Designing an antibody Fv against a LytR/AlgR family response regulator

The target, from a LytR/AlgR family transcription factor of Tellurirhabdus bombi: MKKDILVYLTGEGNYTWLHYLDGNKHLTAQTLKFLQTLLPNYIRIHKSILVNPACIRMIRAFPDSLSGAVVLHDGTELPVSRRRWASMRGQLMRTHYSMKPAYS

The starting antibody Fv: VH: QVQLVESGGGVVQPGRSLRLSCAASGFTLNSYHMHWVRQTTGKGLEWVAIIVKYSSSTYYADSVKGRLTISRDNSKNTLYLQMNSLRVEDTALYYCARDLVDDYGLPVALDIWGQGTMVTVSS VL: DIQMTQSPSTLSASVGDRVTITCRASQSIGDFLAWYQQKPGKAPNLLIYKASNLESGVPSRFSGSGSGTEFTLTISSLQPDDFATYYCQQNAAFLTFGQGTRVEIK

The predicted pose of the binder on its target:
């Protein structure tokens, strides 16, 4: 069976949505914390978001709010929580060269 | 034939260490999530630890965190449990077990178990 | 942690009886529940995964049902080989086992 690429995961209560490259979603009763343990190369960017770093096109900084986002290849924008942005922007930058300031 | 064989159990005093081994045959350990599970007459079956397939990522039950370490040697196709600072409550029959995954790669059950190796911690 | 409460703790039955064992989870686990059989001196043996799927080689008299928080293992007609201890196990949030149900001869 040809595996589709798992792009990111979003937590919803005790359930987790698996988001695939082809646009399909799968809901599982397995918790985001458990799935994060099984996906050691994925990055927890938000309390409810785990992302495949290979699917990140760019990283966007919001200097006014001291926060950021990851932008996926399809243009999807996922927030990085403020606390995680402060502590993990170095890791995110090592994954990608570009970091675009957001403008309001 | 798929098989798991544990070894390294024994009788030890509290505070001492033991290293358990689990030799796999008939499949490649690194291709599966692998677990240690222990059993006592008082508490039944208790999950201890997981090591993630194709990875050094691990997770532990709260009762053993900081004292027990799961690891894998792919060249020997062998799983290990390093047990330090052993306590009387660690007395149990220790099993290694293989995780079965579904079509989404999600773990669903422990389909292959070893026969266990006994660890007794007493003064 | 998700706690798994299994009942009864011990069950006496005769060959031919219909046997039912219940397992309850402290929160919803969807269908991420497995059942194991263990005979004295032996390792546990997988019977059912994903609440209702029979593992290969397991006799059809075994069945599992339930989802969410309440699950049942049923043996439709108990055989001599079925006197054993049975455990449920959740794997929605790591792994937790029930305390076991010992099925013994009446």
């Amino acid at each position: 069976m040809k595996k589709d690429i798992l792009v990111y995961l979003t937590g919803e209560g005790n359930y987790t949505w698996l988001h695939y490259l082809d646009g399909n979603k799968h809901l599982t009763a397995q918790t985001l914390k458990f799935l994060q343990t099984l996906l050691p190369n994925y990055i927890r960017i938000h309390k409810s978001i785990l992302v495949n770093p290979a699917c990140i096109r760019m990283i966007r900084a919001f200097p006014d709010s001291l926060s950021g986002a990851v932008v996926l290849h399809d243009g999807t924008e996922l927030p990085v929580s403020r606390r995680r942005w402060a502590s993990m922007r170095g890791q995110l930058m090592r994954t990608h060269y570009s970091m675009k300031p957001a403008y309001s | 034939q798929v098989q798991l064989v544990e070894s390294g159990g024994g009788v030890v005093q509290p505070g001492r260490s033991l290293r358990l081994s689990c030799a796999a045959s008939g499949f490649t350990l690194n291709s599966y999530h692998m677990h240690w599970v222990r059993q006592t007459t008082g508490k039944g079956l208790e999950w201890v630890a997981i090591i993630v397939k194709y990875s050094s990522s691990t997770y532990y039950a709260d009762s053993v965190k900081g004292r027990l370490t799961i690891s894998r040697d792919n060249s020997k196709n062998t799983l290990y449990l390093q047990m330090n600072s052993l306590r009387v409550e660690d007395t149990a029959l220790y099993y290694c077990a293989r995780d079965l995954v579904d079509d989404y790669g999600l773990p669903v059950a422990l389909d292959i178990w070893g026969q266990g190796t006994m660890v007794t911690v007493s003064s | 942690d998700i706690q798994m409460t299994q009942s009864p703790s011990t069950l006496s039955a005769s060959v031919g009886d219909r046997v039912t064992i219940t397992c309850r989870a402290s929160q919803s686990i969807g269908d991420f529940l497995a059942w194991y059989q263990q005979k004295p001196g032996k390792a546990p043996n997988l019977l059912i995964y994903k609440a209702s799927n029979l593992e290969s080689g397991v006799p059809s008299r075994f069945s599992g049902s339930g989802s969410g928080t309440e699950f049942t293992l049923t043996i439709s007609s108990l055989q001599p080989d079925d006197f054993a201890t049975y455990y449920c196990q959740q794997n929605a949030a790591f792994l937790t086992f029930g305390q076991g149900t010992r099925v013994e001869i009446k």

HC and LC mark the antibody's heavy and light chains, each numbered sequentially, and residues with neither mark belong to the target. The site includes a helix bearing Lys33, Phe34, Thr37 and Leu38, the loop from Ala29 to Thr31 that leads into it, and strand residues such as Tyr15, His26 and Thr28. All structures and outcomes here are computed predictions, unverified by experiment. Each design modifies the best so far, called the working design.

The first design combines HC Y104T and LC F94L. HC Tyr104, in CDR-H3, rests against His26, while LC Phe94, in CDR-L3, covers Lys33, Phe34 and Thr37. Is it true that this variant binds more poorly than the start?

Yes, it is predicted to be far worse, and it is dropped. It has no reliable placement on the target. Losing aromatic surface is a plausible cause, but either substitution could be responsible.

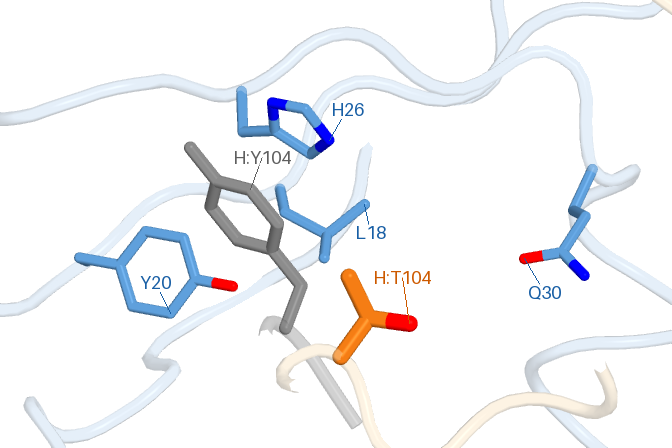
HC Y104T is laid onto the earlier pose, with the old side chain gray, the new one orange, and target Leu18, Tyr20, His26 and Gln30 blue. Dashes in these pictures mark polar contacts in a single prediction; only those that persist from model to model count as bonds in the text.

LC Ala92 makes a backbone-to-backbone hydrogen bond with Thr31, and LC Leu95 only grazes Phe34. Would LC A92Q with LC L95I hurt binding?

Yes, the pair is predicted to hurt badly, so the start stays in place. No dependable complex emerges. A longer glutamine or a beta-branched isoleucine might disturb the fit of CDR-L3.

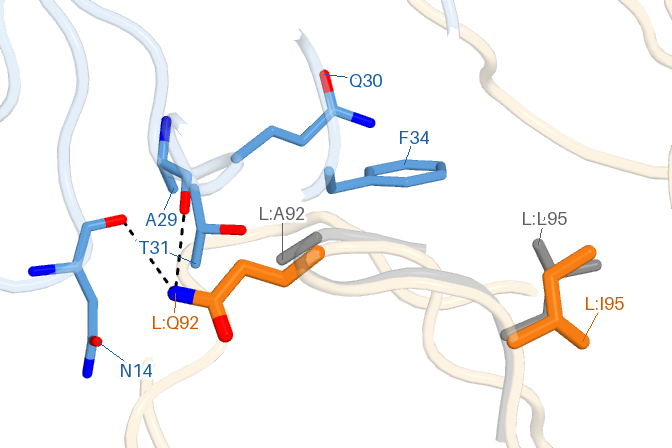
LC A92Q and L95I are shown with target Asn14, Ala29, Gln30, Thr31 and Phe34.

HC L106S puts a small polar residue in CDR-H3, where leucine lies against Thr28. How does this variant compare with the working design?

Predicted binding is about the same, and the leucine stays. The serine hydrogen-bonds to Gln30, and CDR-L1 gains packing on Asn14 and Tyr15. However, HC Tyr104 leaves His26 and HC Pro107 loses its backbone bond to Gln30, so gains and losses may cancel.

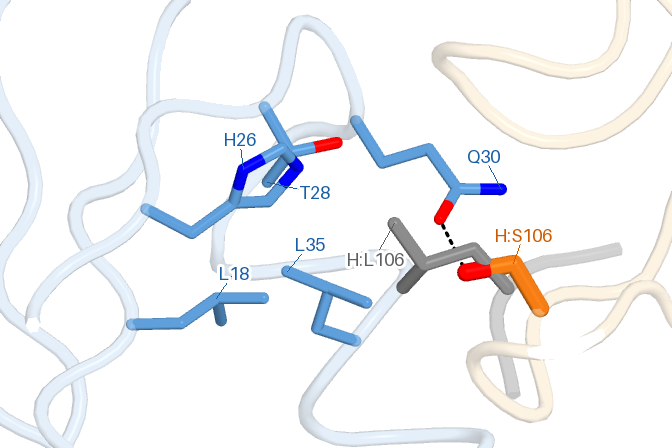
HC L106S is shown with target Thr28, Gln30 and Leu35.

HC Asp103, in CDR-H3, just brushes Met1, and LC Ala92 holds Thr31 through its backbone. Is HC D103Y together with LC A92S deleterious?

No, the pair is predicted to be advantageous, and both enter the working design. HC Tyr103 lies against Met1 and Lys2 and forms a backbone-to-backbone bond with Lys2, which HC Tyr104 now touches too. LC Ser92 keeps the Thr31 bond and adds one to the backbone of Ala29. A ring suits the long methionine and lysine side chains, and a hydroxyl suits exposed loop backbone, so either substitution or both may help.

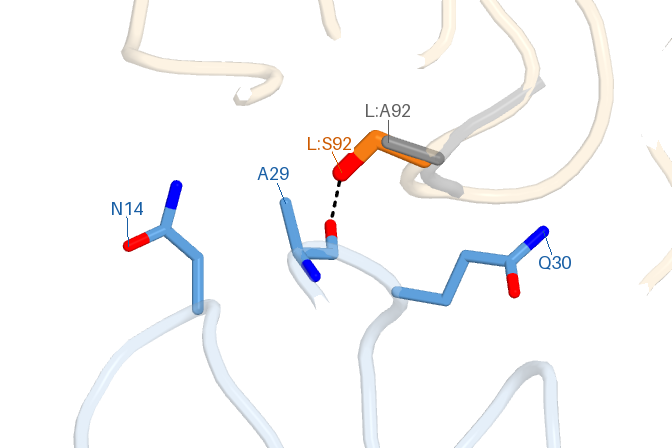
LC A92S is shown with target Asn14, Ala29 and Gln30.

HC Ile50, in CDR-H2, makes only glancing contact with Leu38, while HC Tyr103 holds Met1 and Lys2. What is the expected effect of HC I50E plus HC Y103E?

Binding is expected to diminish greatly, and neither is kept. Without a trustworthy pose the cause is uncertain, but a charge beside nonpolar Leu38 and the loss of the ring could both be costly.

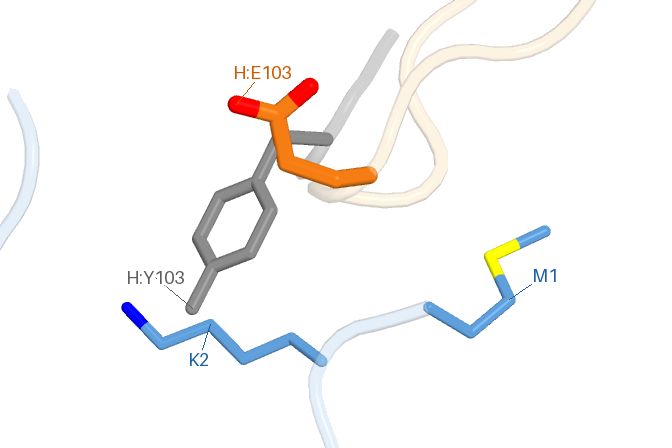
HC Y103E is shown with target Met1 and Lys2.

HC Tyr59, in CDR-H2, leans on Lys33 and hydrogen-bonds to it. LC Phe32, in CDR-L1, sits against Ala29 and Gln30. Would a colleague be right to expect weaker binding from HC Y59S with LC F32L?

Yes, the prediction is far poorer, and the pair is discarded. The antibody finds no convincing position. Serine is probably too short to replace tyrosine at Lys33, though this design cannot separate the two substitutions.

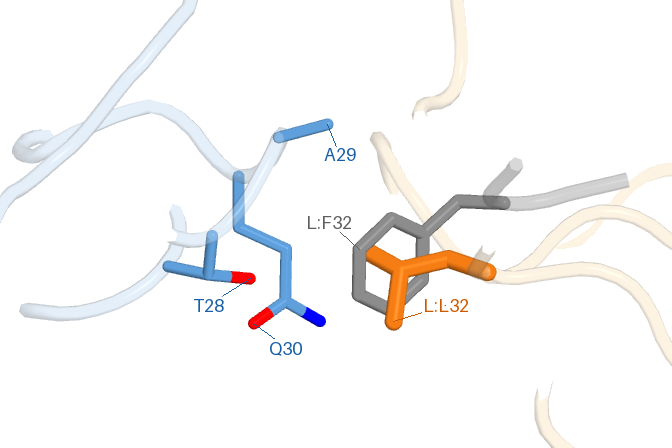
LC F32L is shown with target Thr28, Ala29 and Gln30.

LC F94Y adds a hydroxyl to the ring that covers Lys33, Phe34 and Thr37. Would it hurt the antibody's grip?

No, it is predicted to help, and it joins the working design. The tyrosine keeps the packing and adds hydrogen bonds to Thr37 and the backbone of Lys33. The likely lesson is that a well-seated ring can gain from a polar tip when partners are within reach.

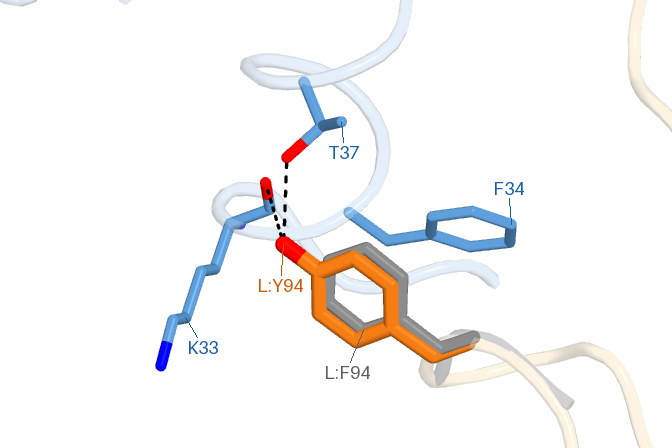
LC F94Y is shown with target Lys33, Phe34 and Thr37.

LC S92A restores the original alanine where serine bonds to the backbones of Ala29 and Thr31. How does this variant bind relative to the working design?

It is modelled as binding much more weakly, so the serine stays. The Thr31 bond survives, but the Ala29 bond goes. Farther away, HC Tyr103 and HC Tyr104 lose Lys2, although the former picks up Lys3. The penalty may reflect that wider shift more than the missing hydroxyl itself.

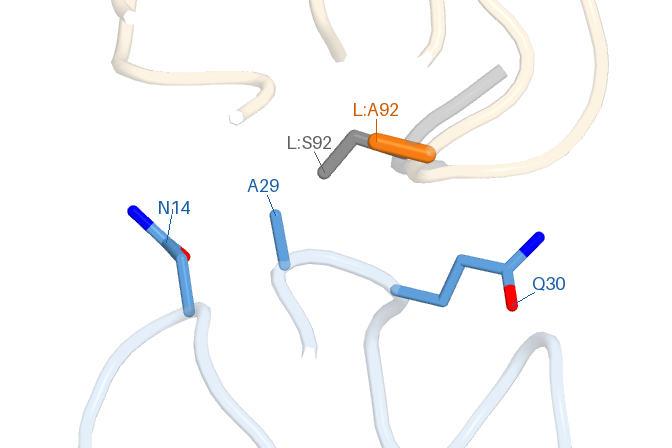
LC S92A is shown with target Asn14, Ala29 and Gln30.

HC Tyr104 now nestles among Lys2, Tyr20 and His26. Is HC Y104Q deleterious to binding?

Yes, severely so in the prediction, and it is rejected. No reliable pose is found. A flexible amide probably cannot replace a broad ring against two aromatic side chains and the stem of a lysine.

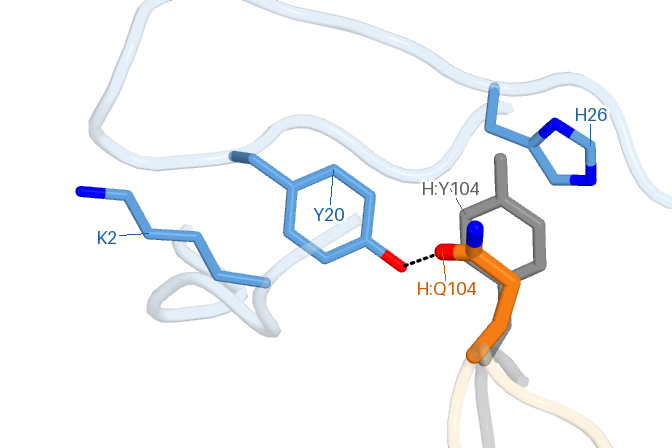
HC Y104Q is shown with target Lys2, Tyr20 and His26.

HC Y104R replaces that same ring, beside Lys2, Tyr20 and His26, with a long, positively charged side chain. What effect should we expect?

Binding is expected to fall sharply, and the tyrosine remains. Arginine hydrogen-bonds to His26 but lacks the old packing, while HC Tyr103 loses Lys2 and HC Leu106 loses Thr28. A polar bond seems a poor exchange for the ring, and positive charge near Lys2 may add to the cost.

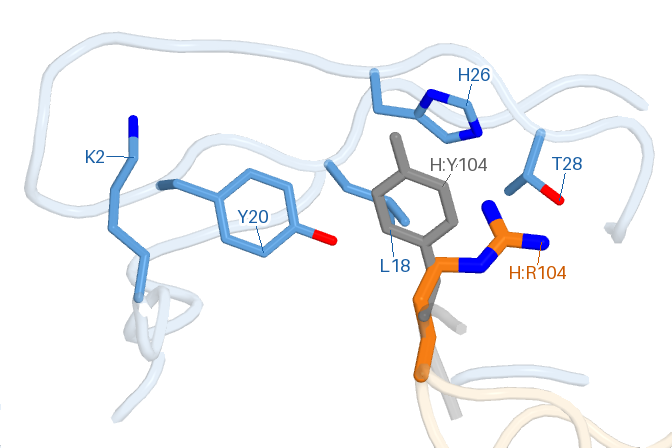
HC Y104R is shown with target Lys2, Tyr20, His26 and Thr28.

LC F32K puts a positively charged side chain where phenylalanine meets Ala29 and Gln30. Is it true that this variant binds more poorly?

No, it is predicted to bind more strongly, and it becomes the working design. Lysine packs against the same residues, presumably through its hydrocarbon stem, and HC Leu106 gains contact with Leu35. A polar tip may suit this loop, but the contacts do not clearly explain the gain.

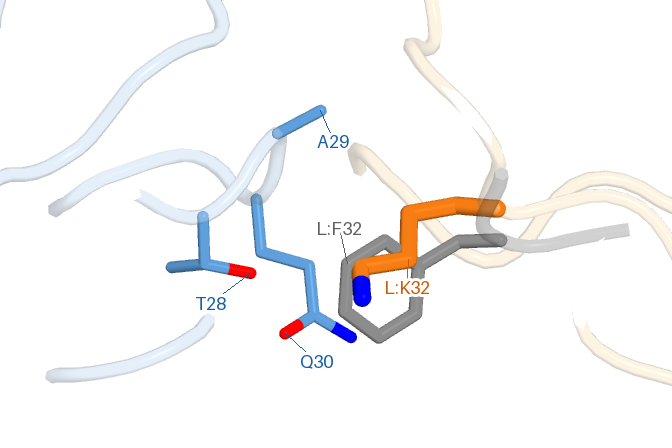
LC F32K is shown with target Thr28, Ala29 and Gln30.

HC Pro107, in CDR-H3, rests on Phe34 and Leu38 and bonds to Gln30 through its backbone. LC Ser28, in CDR-L1, hydrogen-bonds to Tyr15 and, through its backbone, to Asn14. Would HC P107L with LC S28Y hurt?

Yes, predicted binding is weaker, and both are set aside. HC Leu107 has no lasting contact, and LC Tyr28 trades the hydrogen bonds for packing on Tyr15 and Ala29. HC Tyr103 also loses Met1 and Lys2, and new heavy-chain contacts with Pro40 and Asp4 apparently do not compensate. Proline may help shape CDR-H3, but its role is not isolated here.

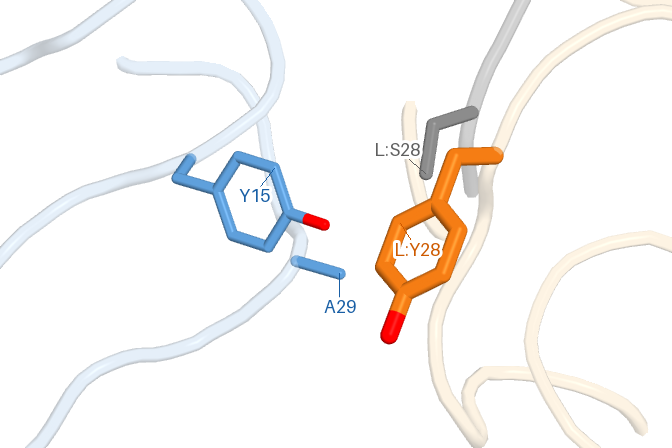
LC S28Y is shown with target Tyr15 and Ala29.

LC S92A comes up again, now with LC Lys32 present. The serine still bonds to the backbones of Ala29 and Thr31. How does this variant compare with the working design?

Computed binding is about the same, and the serine is retained. Alanine again loses the Ala29 bond and keeps the one to Thr31, but this time the Lys2 contacts hold. The hydroxyl's value appears to depend on the surrounding sequence.

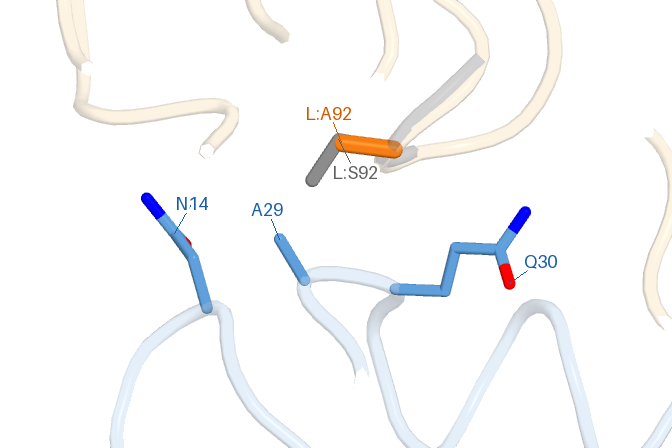
LC S92A is shown beside target Asn14, Ala29 and Gln30.

HC Tyr104 contacts Lys2, Tyr20 and His26, while LC Tyr94 grips Lys33, Phe34 and Thr37. Is HC Y104L combined with LC Y94M deleterious?

Yes, the predicted loss is large, and both tyrosines stay. Leucine reaches only His26, and methionine only Phe34. CDR-H2 also loses its hydrogen bonds to Lys33 and Thr37. Hydrophobicity alone seems insufficient in at least one of these positions.

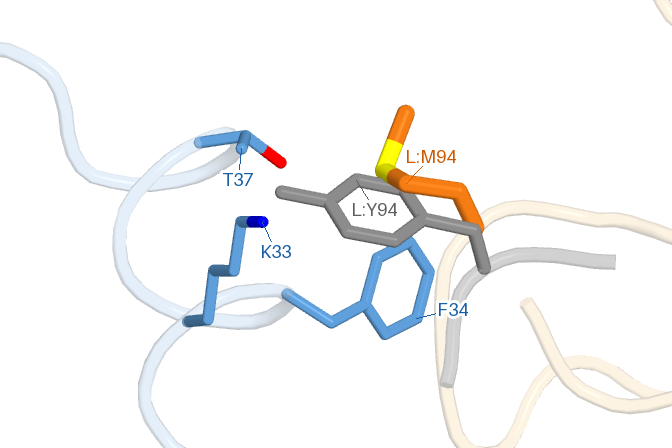
LC Y94M is shown with target Lys33, Phe34 and Thr37.

HC Ser57, in CDR-H2, hydrogen-bonds to the backbone of Thr37 and touches Pro40. What is the expected effect of HC S57L?

It is expected to diminish binding and is not kept. Leucine still touches Pro40, and HC Tyr59 gains packing on Thr37, but the serine's bond disappears along with some CDR-H3 contacts to Lys2. A small hydrogen-bonding group probably suits the backbone near the helix end better.

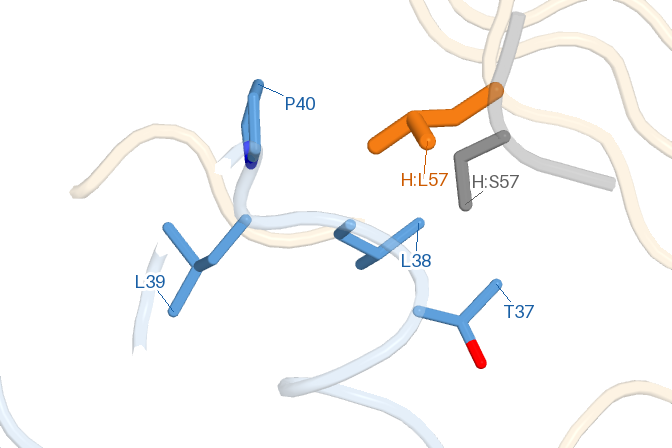
HC S57L is shown with target Thr37, Leu38, Leu39 and Pro40.

LC Asn91, in CDR-L3, bonds to Gln30 through its own backbone. If a colleague thinks LC N91H weakens binding, should we agree?

Yes, predicted binding is far weaker, and the asparagine stays. There is no credible pose to explain why. The bulkier ring may displace the loop, since even a backbone contact depends on the side chain fitting.

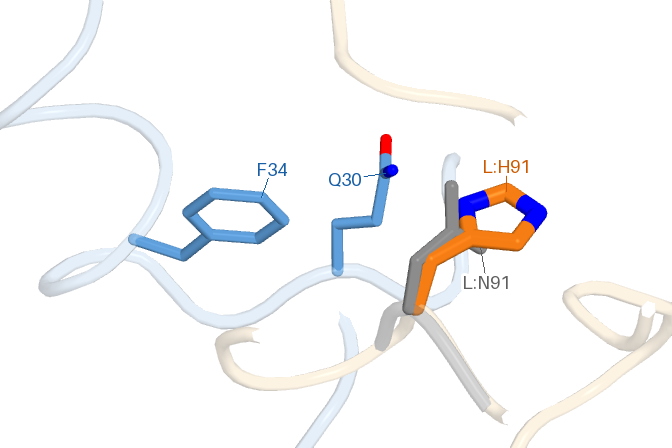
LC N91H is laid onto the earlier pose beside target Gln30 and Phe34.

HC Leu106 now lies against Thr28 and Leu35. Would HC L106V hurt binding?

Yes, it is predicted to hurt greatly, and the leucine remains. Valine merely skims Gln30, HC Pro107 loses Phe34, and the hold on Lys2 loosens. Because serine is tolerated here in the starting design, size alone is an unlikely explanation. Valine's beta branch may distort the loop, or the position may matter more in this background.

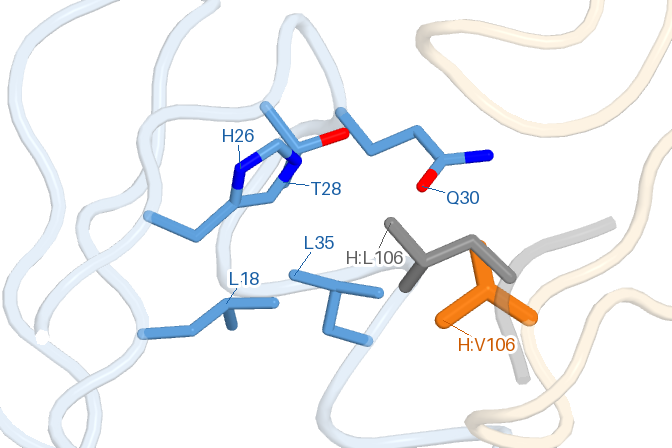
HC L106V is shown with target Thr28, Gln30 and Leu35.

The best design overall carries HC D103Y with LC F32K, A92S and F94Y. It has a confidently modelled interface and is predicted to bind far better than the start.

Its sequence: VH: QVQLVESGGGVVQPGRSLRLSCAASGFTLNSYHMHWVRQTTGKGLEWVAIIVKYSSSTYYADSVKGRLTISRDNSKNTLYLQMNSLRVEDTALYYCARDLVDYYGLPVALDIWGQGTMVTVSS VL: DIQMTQSPSTLSASVGDRVTITCRASQSIGDKLAWYQQKPGKAPNLLIYKASNLESGVPSRFSGSGSGTEFTLTISSLQPDDFATYYCQQNSAYLTFGQGTRVEIK

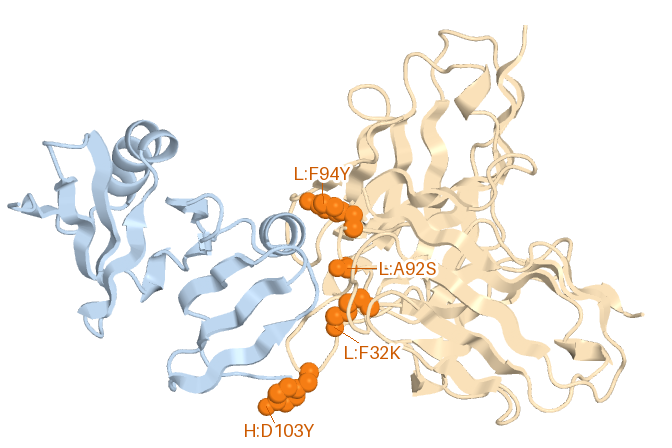
The whole final complex is shown with the target pale blue, the antibody pale orange, and side chains that differ from the start as orange spheres.

For this target, the predictions favor aromatic rings in two areas: HC Tyr103 and HC Tyr104 against Met1, Lys2, Tyr20 and His26, and LC Tyr94 against the helix, where it both packs and hydrogen-bonds. At the loop from Ala29 to Thr31 they favor LC Lys32 over phenylalanine, along with LC Asn91 and a small residue at LC 92, where serine is safer than alanine. Near the helix end they prefer the small hydroxyl of HC Ser57.

They also favor keeping HC Leu106, and keeping HC Tyr59 and HC Pro107, although these last two, like HC Tyr103, are tested only in paired substitutions. They argue against nonaromatic residues at HC 104, valine at HC 106, leucine at HC 57 and histidine at LC 91, and more generally against changes that pull CDR-H3 away from Lys2.